Researcher: A cysteine sits near the end of a helix at this site, on a DUF4780 domain-containing protein from Psylliodes chrysocephalus.

The target sequence is: MYGISYKDAATSHLKVAIIDKTNPYGKITAEREILVKNTLMAELDKTVLYASCSKTKPPIFRFWTHSGEIMRVTCDDDLTLEWLKIKVPTLKIWKGATITIVRMDELPKLTKAALWIQREAQA

The starting binder, a 64-residue minibinder, is: NNLAEEVRSMSDEEIEEKKEEMRRYVIYIGKVFGSFSPEEVEKRYSRLAKGFEEFVREFRKLGN

Co-folded model of the target and the binder:
């Protein structure tokens, strides 16, 4: 146990990052982050309308921020995470966009891998 | 049809409760995204509420 509470371990998978797989380190610029947010907001509107008619829970996000050119999102529950997993890969907002979700606790591994690739290309 | 049955079973009071839930949801999402002015909240809520009312109206017609 490395200082993680039981509650944190049970919900750690709900903390995710939205990344662009075509960029080093998965970065999404501030301008592109706005496009992603606006497109997801349009999808949320449709989902909320359907949820209201069907007595189902709409997606609930506890936290959403953009730092270090990484979109960081905490979902409230598995339903919300599944909604993101379905919607995010369908986002074709700009040419060549390959947007995906990874767990936030896997970001250090992606950063290391990208750094290794960058160093190998320089050799 | 299951969706139609859910909508047709809603009383007018339940419909207003759903619209209030929509308003609260829009306010909440605006806080999470850190970007919604009161005007934007009202605009988004109005579109959702209108869409919901139209949907209810259409399903009530089909149930007659």
């Amino acid at each position: 146990m490395y200082g993680i509470s039981y509650k944190d371990a049970a919900t750690s998978h709900l903390k995710v990052a939205i990344i662009d797989k075509t960029n080093p380190y998965g970065k999404i610029t501030a301008e592109r982050e706005i496009l992603v947010k606006n497109t997801l907001m349009a999808e949320l509107d449709k989902t909320v309308l359907y949820a209201s008619c069907s007595k189902t829970k709409p997606p609930i996000f506890r936290f959403w921020t953009h730092s270090g050119e990484i979109m960081r999102v905490t979902c409230d529950d598995d339903l919300t995470l599944e909604w993101l997993k379905i919607k995010v890969p369908t986002l074709k907002i700009w040419k060549g966009a390959t947007i995906t979700i990874v767990r936030m606790d896997e970001l250090p591994k992606l950063t290391k891998a990208a750094l290794w690739i960058q160093r190998e290309a320089q050799a | 049809n299951n969706l139609a049955e859910e909508v047709r079973s809603m009383s007018d009071e339940e419909i207003e409760e759903k619209k209030e839930e929509m308003r609260r949801y829009v306010i909440y999402i605006g806080k999470v995204f850190g970007s919604f002015s009161p005007e934007e909240v009202e605009k988004r809520y109005s579109r959702l509420a209108k869409g919901f009312e139209e949907f209810v109206r259409e399903f009530r017609k089909l149930g007659n």

How do the two meet?

Modeller: The structures and the effects on binding all come from computation, with nothing measured in an experiment. The binder's first and third helices gather around that cysteine, target C53. Its second helix runs along the target's P58 to W64 stretch and reaches K37 and M41 on the target helix.

Researcher: What comes of E6V+Y25W+L48I in the binder?

Modeller: This variant is predicted to boost binding and becomes the parent sequence. In the first helix, E6 only grazes target C53 and K55, whereas V6 rests against S54 and K55. In the second, W25 keeps the tyrosine's hydrogen bond to the target's P59 backbone and its contacts with V48 and P58, and adds L44. In the third, I48 touches target L49 as well as D45. Binder E14 also gains a salt bridge to K55. Fuller nonpolar contact may explain the gain, but no single edit can take the credit.

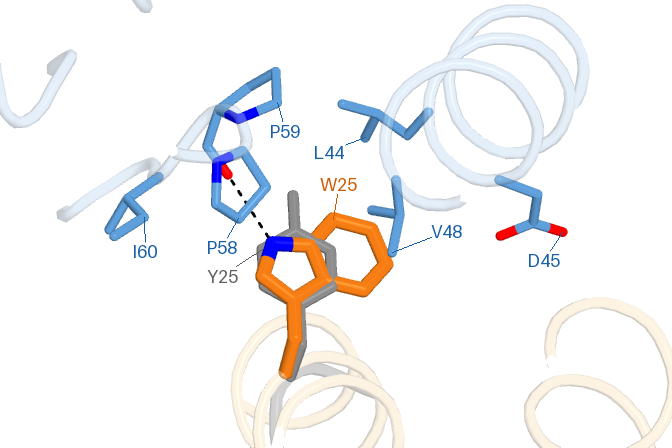
Binder edit Y25W, with the old side chain in gray, the new one in orange and target residues including L44, V48, P58 and P59 in blue. Each close-up shows one of several predicted models, with close polar atoms joined by dashes; a bond that most other predictions lack is treated as absent in the text.

Researcher: And V6I+F33S+F52Y?

Modeller: Predicted binding is sharply diminished, and the binder cannot be placed reliably. In the parent sequence, F33 lies against target K37, M41, L44 and W64, a surface that a small, polar serine would struggle to cover. F52Y adds a hydroxyl near target L49, S52 and C53, and V6I adds bulk beside S54 and K55. Any of these could contribute.

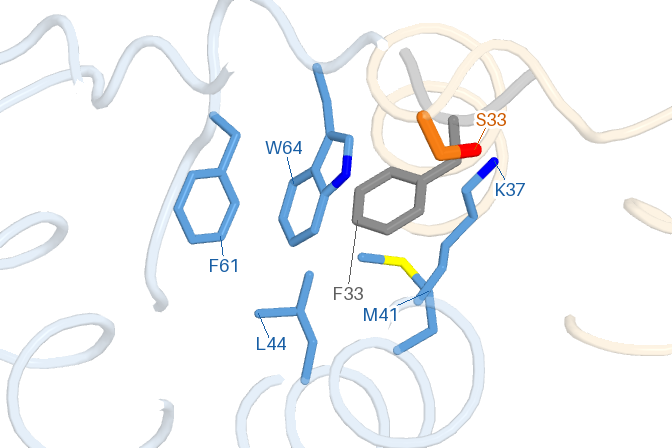
Binder edit F33S near target K37, M41, L44 and W64.

Researcher: How does E14K+W25F+F52Y fare?

Modeller: It too is predicted to diminish binding greatly, with no trustworthy arrangement to inspect. By chemistry alone, K14 would put a positive charge where the glutamate pairs with target K55, and F25 lacks the ring NH that can donate a hydrogen bond to the P59 backbone. F52Y is present again, so the cause stays open.

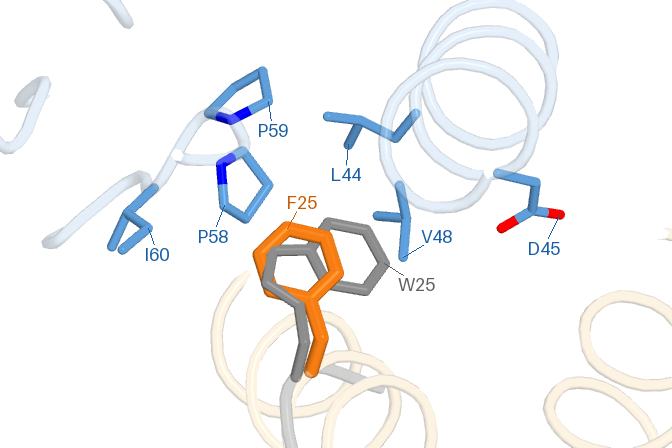
Binder edit W25F beside target L44, V48, P58 and P59.

Researcher: What about K18M alone?

Modeller: The prediction is for greatly diminished binding, and the modelled complex becomes uncertain. Binder K18, in the second helix, only brushes target S52 and K55, so its contacts do not explain a loss this large.

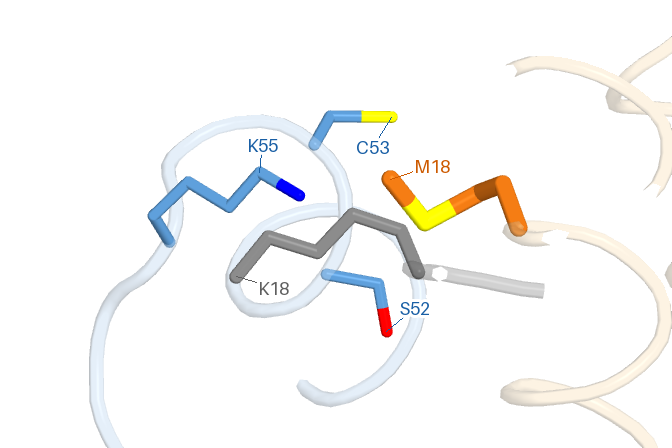
Binder edit K18M near target S52, C53 and K55.

Researcher: And K18Y at the same position?

Modeller: Tyrosine is also predicted to diminish binding severely, again without a dependable placement. Both replacements are more hydrophobic than lysine, so this edge of the interface may prefer a flexible, polar side chain.

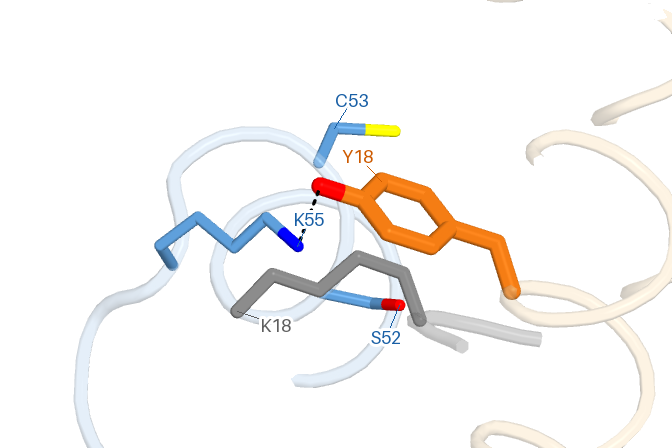
Binder edit K18Y near target S52, C53 and K55.

Researcher: What does L3P+R8L+Y28E do?

Modeller: Predicted binding is essentially unchanged, so the parent sequence stays. Near the binder's N-terminus, L3 lies against target Y50, C53 and S54, while P3 only skims the first two. Position 8 has no lasting target contact either way. E28 gives up the tyrosine's contact with target I60 and its hydrogen bond to the F61 backbone. The E14 salt bridge also goes, while binder V6 picks up C53. The lost contacts seem either dispensable or compensated.

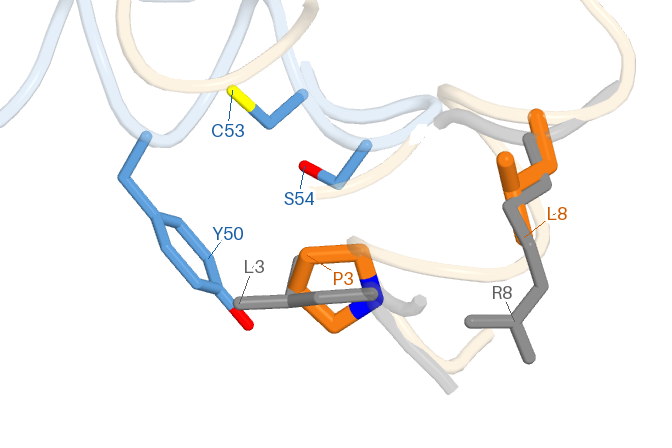
Binder edits L3P and R8L, with target Y50, C53 and S54.

Researcher: What happens with F36Y?

Modeller: This edit is predicted to diminish binding steeply and leaves the binder's position in doubt. F36, in the loop after the binder's second helix, leans on target M41. Tyrosine adds only a hydroxyl, which may be hard to accommodate in a nonpolar setting, either against the methionine or within the binder.

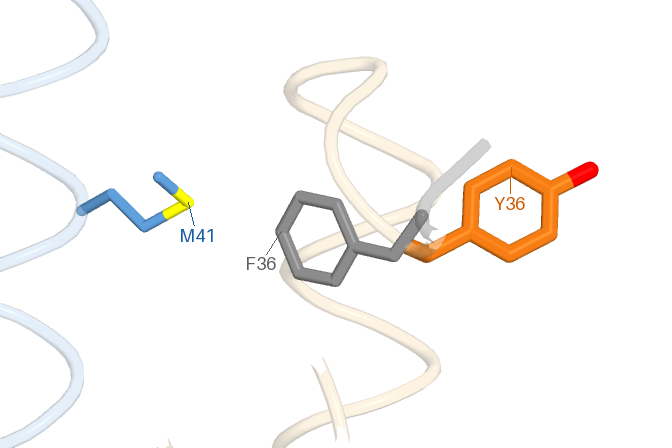
Binder edit F36Y next to target M41.

Researcher: And I29Q?

Modeller: It is predicted to boost binding, and the edit is carried forward. Binder I29, in the second helix, makes only glancing contact with target L44 and F61. Q29 lies along I60 and F61 and hydrogen-bonds to the F61 backbone, while binder Y28 loses its bond to that backbone. Binder F33 also gains contact with F61. Glutamine's reach and amide tip plausibly suit this stretch, where backbone groups are available among hydrophobic side chains.

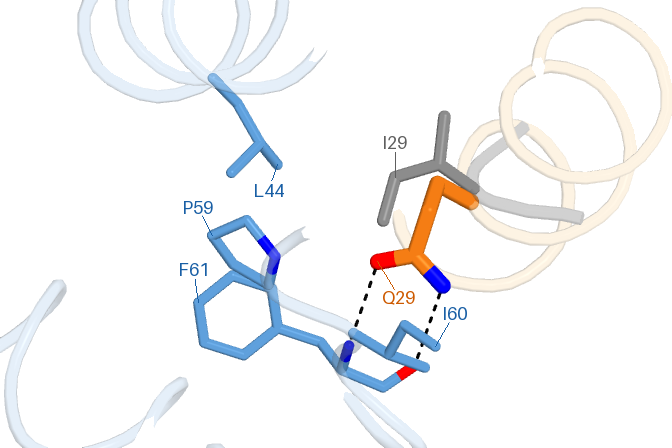
Binder edit I29Q beside target L44, P59, I60 and F61.

Researcher: What is the effect of S35Q?

Modeller: Binding is predicted to hold steady, and the edit is not kept. This binder loop position goes from brushing target M41 to resting on it, and binder M10 gains contact with C53, apparently to little benefit.

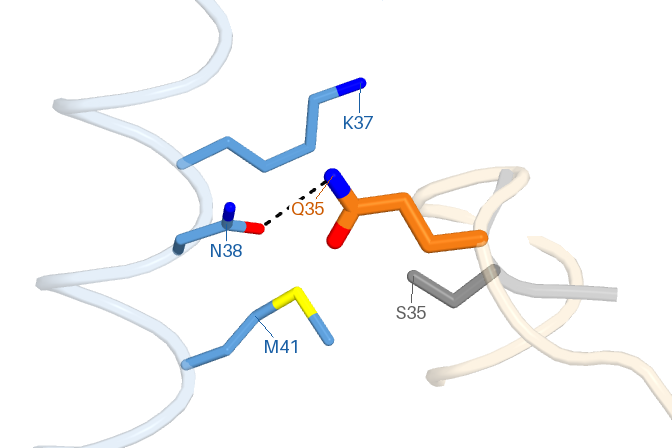
Binder edit S35Q near target K37, N38 and M41.

Researcher: How about E14D+V32L+F52Y?

Modeller: That combination is predicted to diminish binding heavily. The shorter D14 loses the salt bridge to target K55. V32, in the second helix, touches target F61, R62, F63 and W64, but L32 keeps only the first two. Y52 loses target L49, and binder L3, V6 and V7 shed contacts with C53 or S54, although K18 settles against S52. All three variants carrying F52Y fare much worse, which makes its hydroxyl a suspect, though the edit never appears alone.

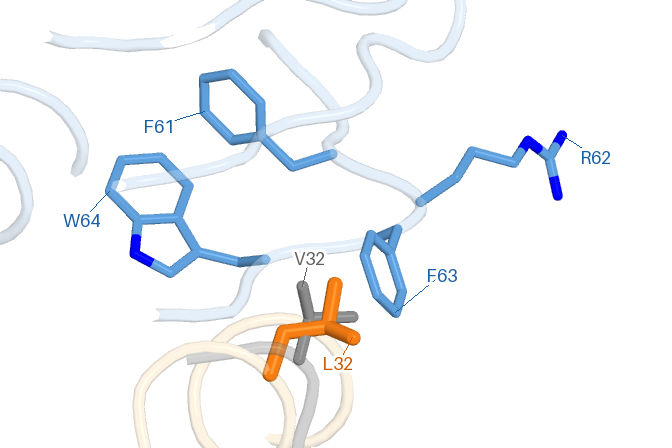
Binder edit V32L against target F61, R62, F63 and W64.

Researcher: What about L3P+K18Q+F33I?

Modeller: A boost in binding is predicted, making this the new parent sequence. P3 keeps only target C53 of the leucine's contacts. Q18 brushes S52 and K55 much as lysine does, consistent with a polar preference there. I33 retains the backbone hydrogen bond to target K37 and the contacts with K37, M41 and W64, but lets go of L44 and F61. Binder V32 also loses W64. These thinner contacts do not explain the gain, and it cannot be assigned to one edit.

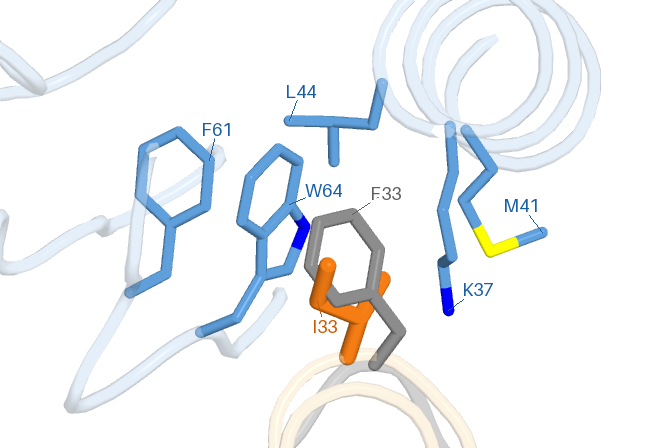
Binder edit F33I among target K37, M41, L44, F61 and W64.

Researcher: And W25V+Q29V+I33F?

Modeller: The variant is predicted to diminish binding. V25 still meets target V48 and P58 but loses L44 and the hydrogen bond to the P59 backbone. V29 touches L44 in place of I60 and F61, and its bond to the F61 backbone is gone. F33 regains contact with F61. Valine's side chain cannot form hydrogen bonds, so losing those two links is a likely explanation.

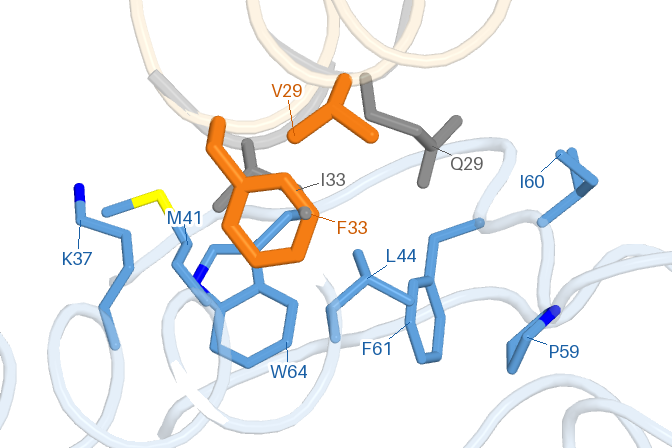
Binder edits I33F and Q29V, with target K37, M41, L44, I60, F61 and W64.

Researcher: What does I27V do?

Modeller: It leaves predicted binding about where it is, and the parent sequence stands. Although it belongs to the binder's second helix, position 27 makes no sustained target contact with either side chain.

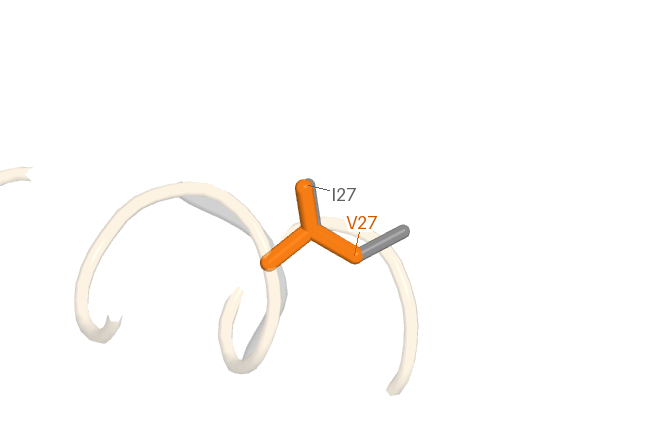
Binder edit I27V, with no target residue close enough to be drawn.

Researcher: How does I33F+R44Q+K50R compare?

Modeller: No real change in binding is predicted, so these edits are set aside. F33 adds contacts with target L44 and F61 but loses the backbone hydrogen bond to K37. In the binder's third helix, Q44 replaces the arginine's salt bridge to target D45 with a hydrogen bond and close contact. Position 50 stays clear of the target. Unless the effects cancel, position 33 accepts either hydrophobic residue and D45 accepts a neutral polar partner.

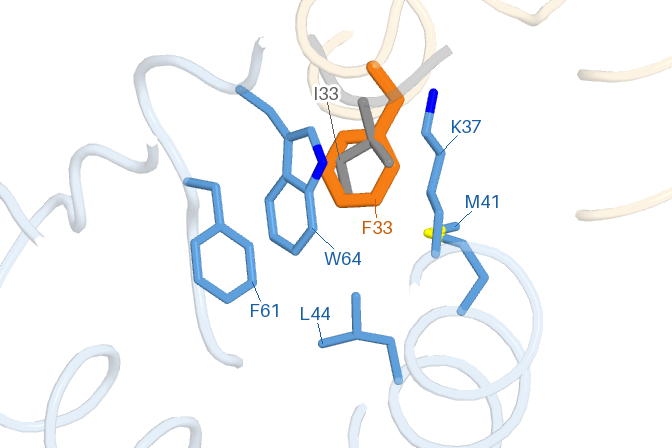
Binder edit I33F among target K37, M41, L44, F61 and W64.

Researcher: And V6H+Q29W+V32L?

Modeller: Together they are predicted to diminish binding by a wide margin. H6 touches the same target residues as valine, C53, S54 and K55. W29 leaves I60 and F61 for L44, V48, P58 and P59, hydrogen-bonding to the P59 backbone. That is the territory of binder W25, which loses L44 and gains I60. L32 trades target R62 and F63 for W64. Binder M10 and E14 both lose K55, while Q18 and M22 gain S52. The larger side chains may be crowding the binder out of its fit.

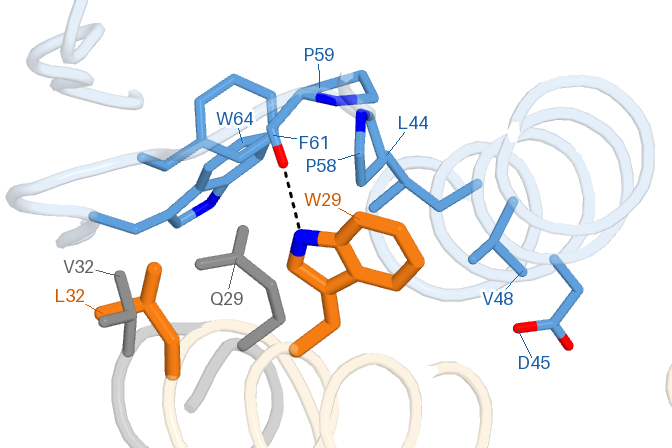
Binder edits Q29W and V32L, with target L44, V48, P58, P59, F61 and W64.

Researcher: What about G51P?

Modeller: Binding is predicted to stay much the same, and the edit is not adopted. Proline makes firmer contact with target L49 than glycine does, and binder I48 gains target V48. Proline also tends to strain a helix, here the binder's third, which could offset those additions.

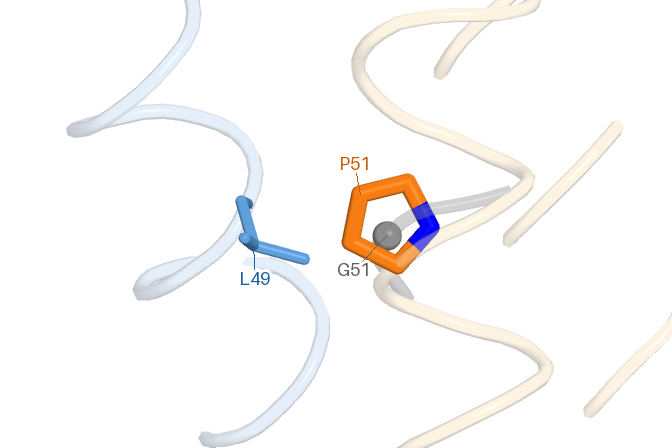
Binder edit G51P beside target L49.

Researcher: Which design is best overall, and what does this target want?

Modeller: The best carries L3P+E6V+K18Q+Y25W+I29Q+F33I+L48I. It is predicted to boost binding greatly over the start, and its interface is modelled with confidence.

Its sequence is: NNPAEVVRSMSDEEIEEQKEEMRRWVIYQGKVIGSFSPEEVEKRYSRIAKGFEEFVREFRKLGN

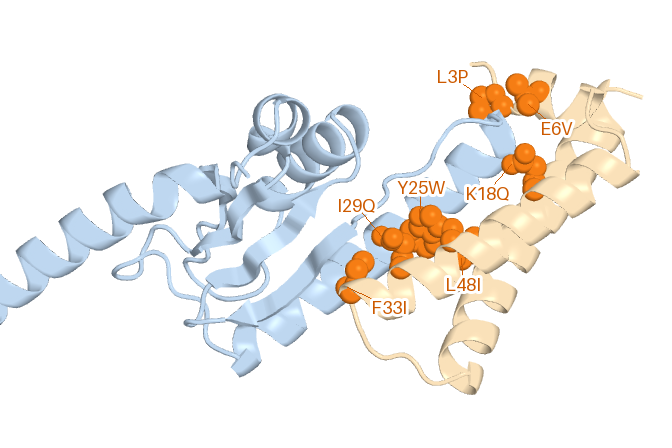
The whole final complex, with the target in pale blue, the binder in pale orange and side chains that differ from the start as orange spheres.

Modeller: The predictions favor a second helix that combines nonpolar contact with hydrogen bonds to the target backbone. Binder W25 covers L44, V48 and P58 while bonding to P59, and Q29 bonds to F61. A compact valine at binder position 32 fits against F61 to F63, and isoleucine or phenylalanine at 33 covers K37, M41 and W64, with binder F36 also on M41.

Around target C53, the favored designs place nonpolar side chains such as V6, V7, F52 and F55, with I48 nearby on L49. They pair binder E14 with target K55, offer D45 a polar partner at position 44, and keep lysine or glutamine at 18.

The clearest edits to avoid, each predicted to diminish binding greatly by itself, are K18M, K18Y and F36Y. The predictions also argue against F52Y, V32L, serine at 33 and losing the hydrogen-bonding side chains at 25 and 29, though that evidence comes from combined edits.